The target is a DUF222 domain-containing protein from Geodermatophilus.

Target sequence: MDDAALRAELEAMVDEQRELMTRTGGGSLGRRPVEARREQREVFVRHADRLEQLLADGGWPTADRVGEGAARGAWLVAQHADTQLSVQRLALRLLREAVERGGAPAQQLAMLEDRVAVTEGRHQTYGTQVADVVDGHPVLWPVADPDRLDERRAAVGLEPLATHLARYLAA

Starting minibinder sequence: MKITLEELIEEAKAALDDPGFYFAFSQRLLERAFEIFKERTGKEVDLGSKDVEEQKRIVSSLFREVMREAKRRR

In silico complex, binder last:
């Protein structure tokens, strides 16, 4: 598949997921109806299946190949692939290699690492994955070695945790 | 050591006064919620399973109770 076709396909997935999340809502856990959760899962699974094929064929779709939006789209699809851990792990390996070569943002890698950790039932490294937002207050999935968290975040270009969490109050 | 409900309320009070304490409070709250899940179900939370939905309900309920009491005591 050439890079223009790859870009178009990834952009279509992003558009579909954005429309879906707008229509079905992304409120606090327990507010989404069962039907909305089922529809979201069906789309995420289909996109993750396709992403696996695209990654196997051409490796990580870097921004210099497909543009920033489509590259971010590949990362987003992997982030949502919670029931397909093998796809998340493949994406994580390829994204890490791309980041090591300067071809993808370190922040995306940090977020995907945390997502895989949470999916595997482990503590997250960078504190990027929110378990719930309760009355405007974010509650994070467990974080490893929390005393040195902001050092780890700074090393990958993430803002201090307190600054990030304040955005949930700025709604 | 396991955090008590009273200790959790005091940490919530600190977080209400200074947002810099919120992260530590939220991690302790989550720890307490894991304990409640274990008390109710007899097992540890499996974060990769449907247990996550019940755990999230426990977190929300505990958070609201603790924050309500912390606000009342300020």
């Amino acid at each position: 598949m050439d890079d223009a076709a790859l870009r178009a396909e990834l952009e279509a997935m992003v558009d579909e997921q954005r429309e879906l999340m707008t229509r079905t809502g992304g409120g606090s856990l327990g507010r989404r109806p069962v039907e909305a959760r089922r529809e979201q899962r069906e789309v995420f699974v289909r996109h993750a299946d396709r992403l696996e094929q695209l990654l196997a064929d051409g490796g990580w779709p870097t921004a210099d190949r497909v543009g920033e939006g489509a590259a971010r789209g590949a990362w987003l699809v992997a982030q949502h692939a919670d029931t397909q851990l093998s796809v998340q792990r493949l994406a994580l390996r390829l994204l890490r290699e791309a980041v090591e070569r300067g071809g993808a943002p370190a922040q995306q890698l940090a977020m995907l690492e945390d997502r895989v950790a949470v999916t595997e039932g482990r503590h997250q490294t960078y504190g990027t994955q929110v378990a719930d937002v309760v009355d405007g207050h974010p509650v994070l999935w467990p974080v490893a070695d929390p005393d040195r968290l902001d050092e780890r975040r700074a090393a990958v270009g993430l803002e201090p945790l307190a600054t990030h969490l304040a955005r949930y109050l700025a709604a | 050591m396991k955090i008590t409900l009273e200790e959790l309320i005091e940490e919530a009070k600190a977080a209400l006064d200074d947002p810099g304490f919120y992260f530590a409070f939220s991690q302790r709250l989550l720890e307490r919620a894991f304990e409640i899940f274990k008390e109710r179900t007899g097992k540890e939370v499996d974060l990769g399973s449907k247990d996550v939905e019940e755990q999230k309900r426990i977190v929300s309920s505990l958070f609201r109770e603790v924050m309500r009491e912390a606000k009342r005591r300020r």

All structures here are computed, and every effect on binding is judged from those models rather than measured.

Step 1 applies L30K/L47A to the starting binder, our first template, and predicted affinity falls. In the template, L30 rests on target W141 and P142, while L47, in a loop, touches target G121 and W141. The variant cannot be placed reliably. Adding a charge and trimming a leucine may both weaken this nonpolar patch, but their effects cannot be separated.

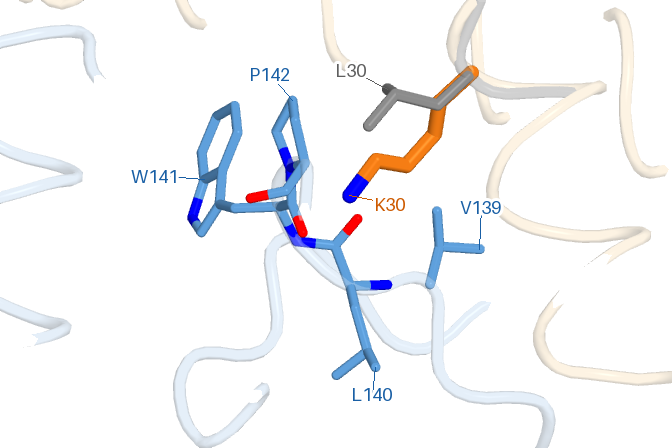
L30K laid onto the earlier pose near target W141 and P142, with the old side chain gray, the new one orange and target residues blue. Each close-up shows one of several predicted models, with close polar atoms joined by dashes; the text counts only contacts that most of the models share.

Step 2 tries D51E, which leaves predicted affinity about the same. Neither acid holds a steady contact from this position in helix 3. Binder Y22 gains target L169 and binder F63 gains target V139, to no clear benefit, and the template stays.

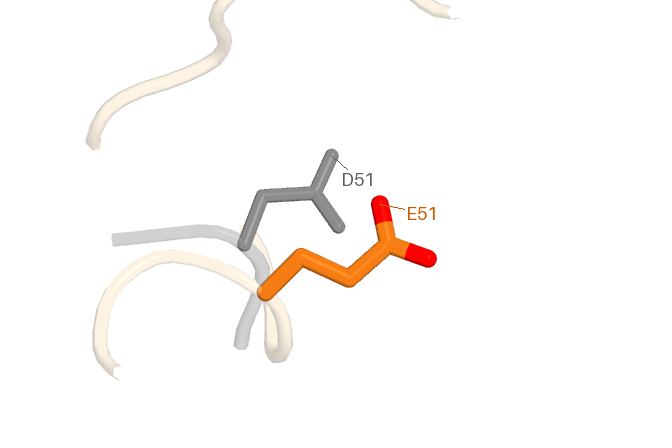
D51E, with no target residue close enough to draw.

With Y22I/L47P/V52F in step 3, the binder is predicted to bind more weakly. Y22 lies against target H137 and P138 and hydrogen-bonds to the P138 backbone, which an isoleucine side chain cannot do. Proline constrains the loop where L47 meets the target, and V52 has no regular partner. The model settles on no clear arrangement, so the cause remains open.

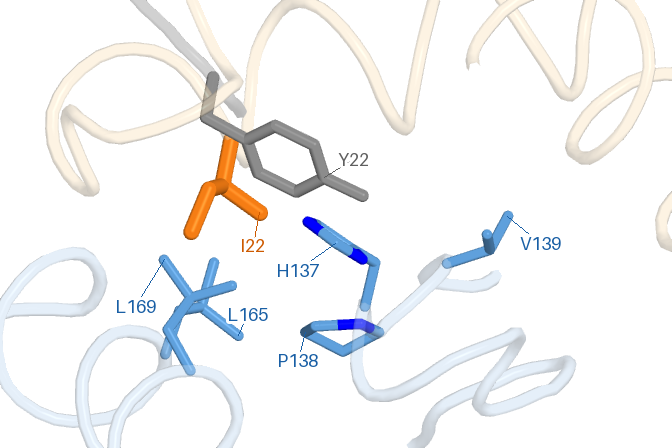
Y22I beside target H137, P138 and L169.

Step 4 makes the single mutation R64N, and predicted affinity decreases. R64, in helix 3, leans on target V134 and forms a salt bridge with target D135. The variant's pose is uncertain, but a short, neutral asparagine probably replaces neither the reach nor the charge.

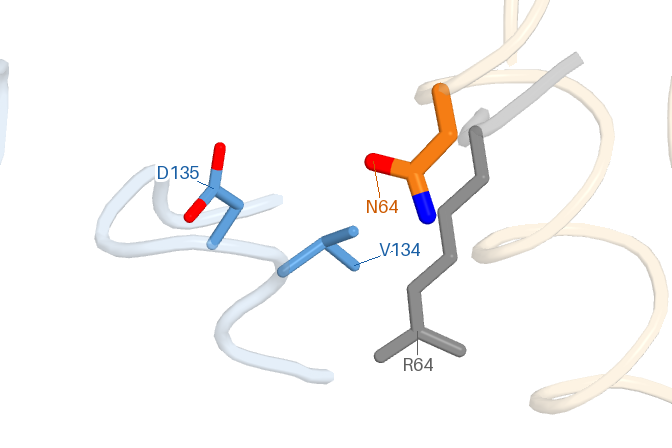
R64N next to target V134 and D135.

For Y22F/G48I in step 5, predicted affinity is essentially unchanged. Without its hydroxyl, F22 keeps target H137 but gives up the packing and hydrogen bond with target P138. I48 reaches target D82, while binder V59 leaves target V139. Gains and losses may cancel, and neither mutation is kept.

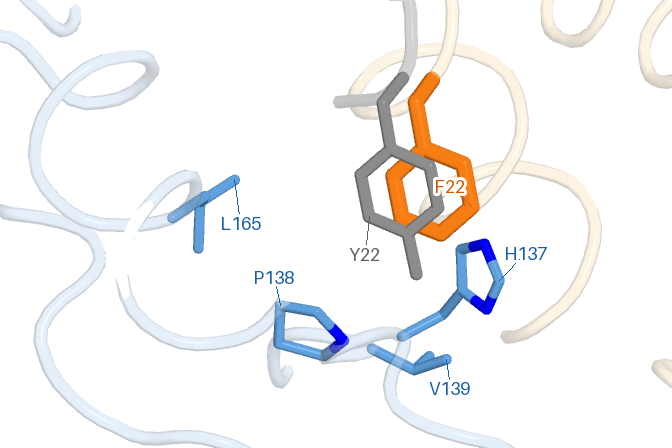
Y22F near target H137 and P138.

Step 6 combines L47E/K56R/R64P, and predicted affinity is lower. No dependable complex emerges. Glutamate brings a charge to the loop position beside target W141, and proline removes the salt bridge to target D135 and probably distorts helix 3. K56 only grazes target L29, A131 and D132, so the effect of arginine there is hard to judge.

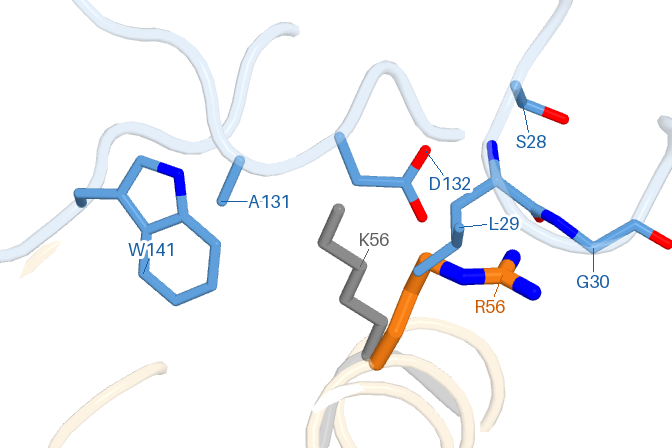
K56R laid onto the earlier pose near target L29, A131 and D132.

In step 7, L30A raises predicted affinity. Alanine gives up target W141 but keeps target P142. Its neighbour in helix 2, binder E31, now hydrogen-bonds to target H123 and touches P142, and binder F63 adds target V139. The smaller side chain may let the helix sit more comfortably. This variant becomes the template.

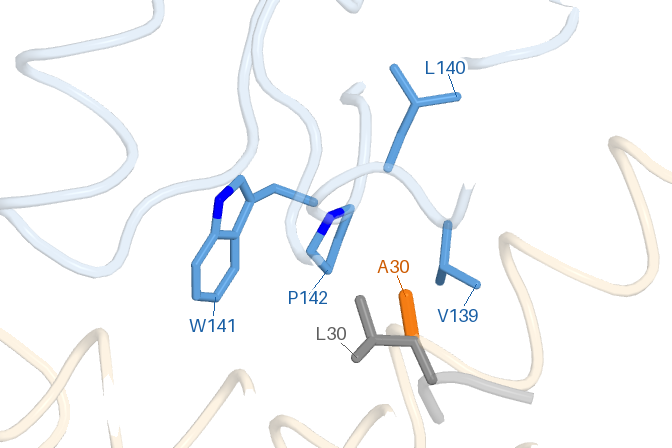
L30A facing target W141 and P142.

Step 8 introduces F21E/E53D, and predicted affinity increases. Position 21 has no steady partner before or after, and D53 merely brushes target L29, so the direct contacts explain little. The binder shifts, bringing its L16 to target H137 and its P19 to target A166. Among the losses is the salt bridge from binder R64 to target D135, apparently dispensable in this pose. Both mutations are carried forward.

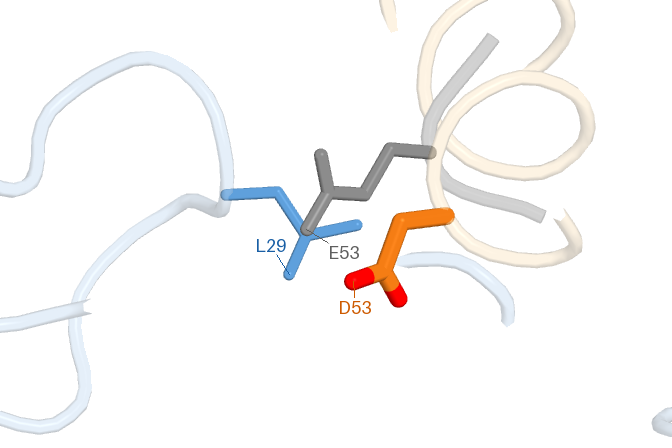
E53D near target L29.

G48F/V52A/D53T, in step 9, is predicted to bind more weakly. Where glycine only skimmed the target, F48 lies against target D82, R115 and T119. However, A52 loses the valine's contact with target V118, and T53 has no stable partner. The binder moves again, and its L16 and P19 lose their recent contacts. The added ring evidently does not make up for the accompanying changes.

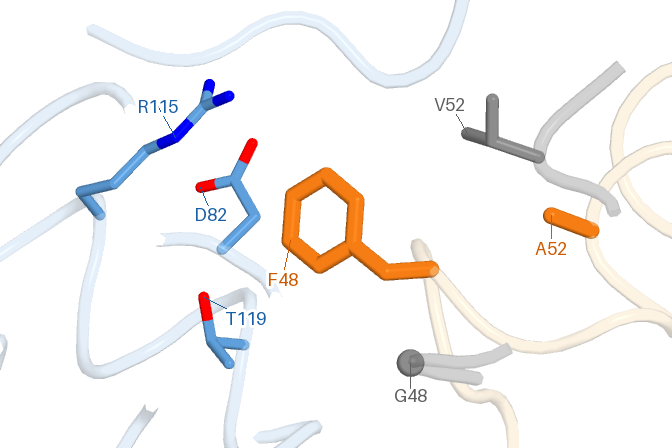
G48F/V52A near target D82, R115 and T119, with the old binder laid onto the new pose.

Step 10 tests F23L/G48Y/F63Y, and predicted affinity falls sharply. F23, in helix 2, fills a hydrophobic site formed by target L140, V143, P146, L149 and L161, which leucine may fill less well. F63 covers target V134, H137 and V139, where tyrosine adds a polar group, and Y48 adds bulk to the loop. With no trustworthy pose, none can be singled out.

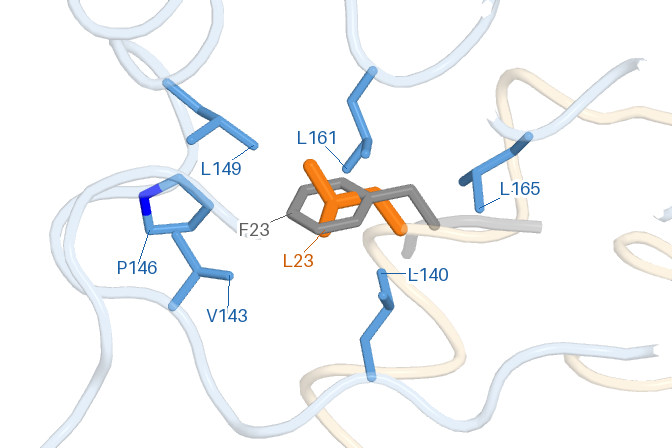
F23L among target L140, V143, P146, L149 and L161.

At step 11, S26D makes predicted affinity much lower. Like serine, aspartate touches target L140 and hydrogen-bonds to its backbone. Elsewhere, binder F34, K56 and V59 lose target W141, L29 and A131, respectively. A likely explanation is that a larger, charged group is costly to bury against this strand, even with the hydrogen bond preserved.

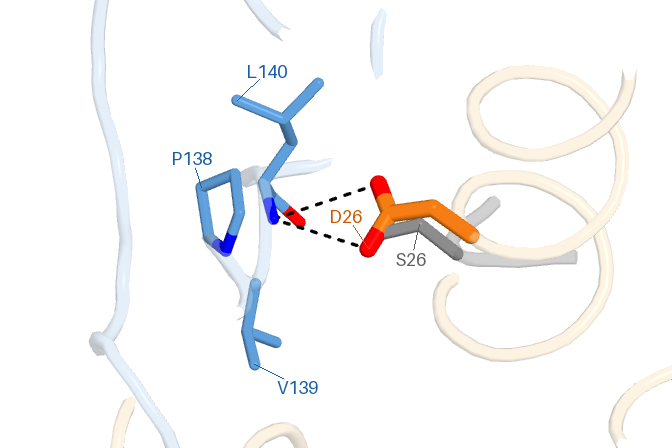
S26D beside target P138, V139 and L140.

Step 12 brings in A24R/F34R/Q55F, and the binder is predicted to bind more tightly. R34 keeps the old ring's contact with target W141, adds P142, and hydrogen-bonds to target H123 and the G121 backbone. Arginine suits such a site, with a long stem for packing and a polar tip. F55 adds target A131 to the glutamine's contact with W141, while R24 has no steady partner here. The pose shifts, and binder L47 meets target V118 and W141. Credit cannot be divided, and all three mutations enter the template.

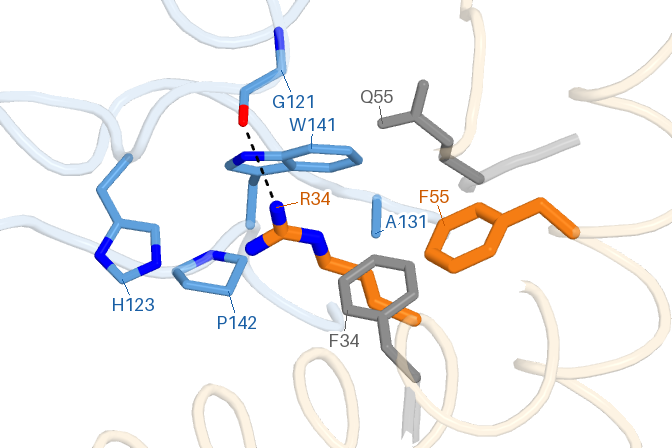
F34R/Q55F around target G121, H123, A131, W141 and P142.

With R34F/V59A/F63W in step 13, predicted affinity drops steeply. F34 still touches target W141 and P142 but cannot make the arginine's hydrogen bonds. A59 no longer reaches target V139, and W63 adds target D135 to the contacts of F63. The result fits a role for R34 and V59, though the larger ring could also be responsible.

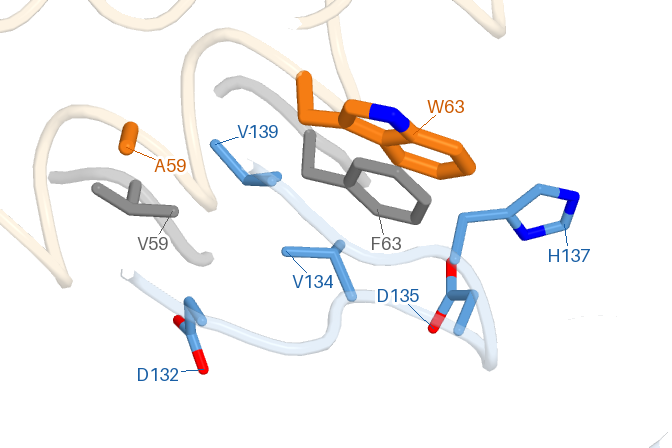
F63W/V59A near target V134, D135, H137 and V139.

Step 14 makes S26G, and predicted affinity decreases. The hydrogen bond to the target L140 backbone disappears, leaving only faint contact with target V139 and L140. Glycine may also loosen helix 2. Taken with S26D, this suggests that the site prefers a small, neutral hydrogen-bond donor.

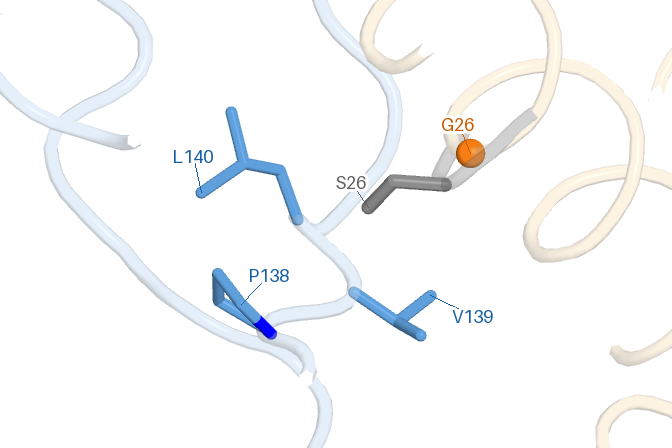
S26G beside target V139 and L140.

In step 15, M67I gives a higher predicted affinity. Neither residue makes lasting contact with the target, so the effect is presumably indirect, perhaps through the packing of helix 3. Binder P19 settles against target A162, A166 and L169, while binder Y22, Q27 and L29 each give up some packing. I67 joins the template.

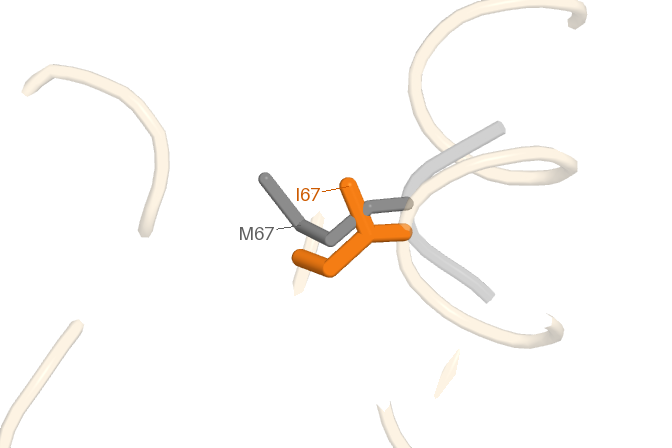
M67I, with no target residue near enough to show.

Step 16 applies S26N/Q27E/K56R, and the binder is predicted to bind far more weakly. In the template, S26 and Q27 hydrogen-bond to the backbone of target L140 and V143, respectively. Asparagine may crowd the first site, and glutamate lacks glutamine's donor group for the second. K56 pairs with target D132 but lies near the like-charged target R37, where a bulkier arginine could be awkward. These remain guesses, since the variant finds no convincing pose, and it is discarded.

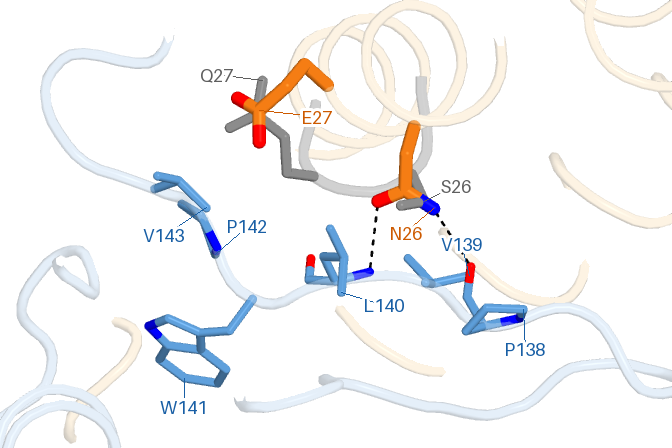
S26N/Q27E along the target stretch from P138 to V143.

The best design is the template from step 15, carrying F21E/A24R/L30A/F34R/E53D/Q55F/M67I. Its interface is modelled with confidence, and its predicted affinity is much higher than at the start.

Final sequence: MKITLEELIEEAKAALDDPGEYFRFSQRLAERAREIFKERTGKEVDLGSKDVDEFKRIVSSLFREVIREAKRRR

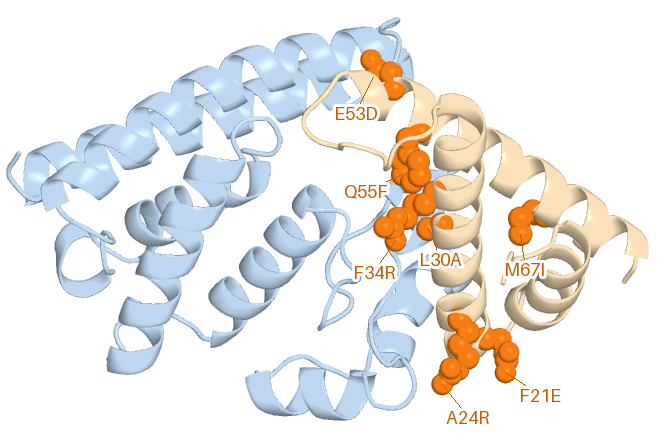
The final complex, with the target pale blue, the binder pale orange and side chains that differ from the start as orange spheres.

The predictions favor a binder that lays helix 2 along target residues 138 to 143. There, binder Y22, S26 and Q27 hydrogen-bond to the backbone, F23 fills the hydrophobic site, and P19 meets the nearby target helix. Single mutations give the firmest guidance: serine at binder position 26, alanine over leucine at 30, arginine over asparagine at 64 and isoleucine over methionine at 67.

The remaining preferences rest on grouped mutations and the final model. They favor binder R34 reaching target G121 and H123, L47 and F55 against target W141, and V59 and F63 over target V139. Around this core, binder E31 hydrogen-bonds to target H123, and binder R24, D53, K56 and R64 pair with target D147, R37, D132 and D135, respectively. The models argue against aspartate or glycine at binder position 26 and, less directly, against replacing L47, shrinking F23 or V59, or enlarging F63.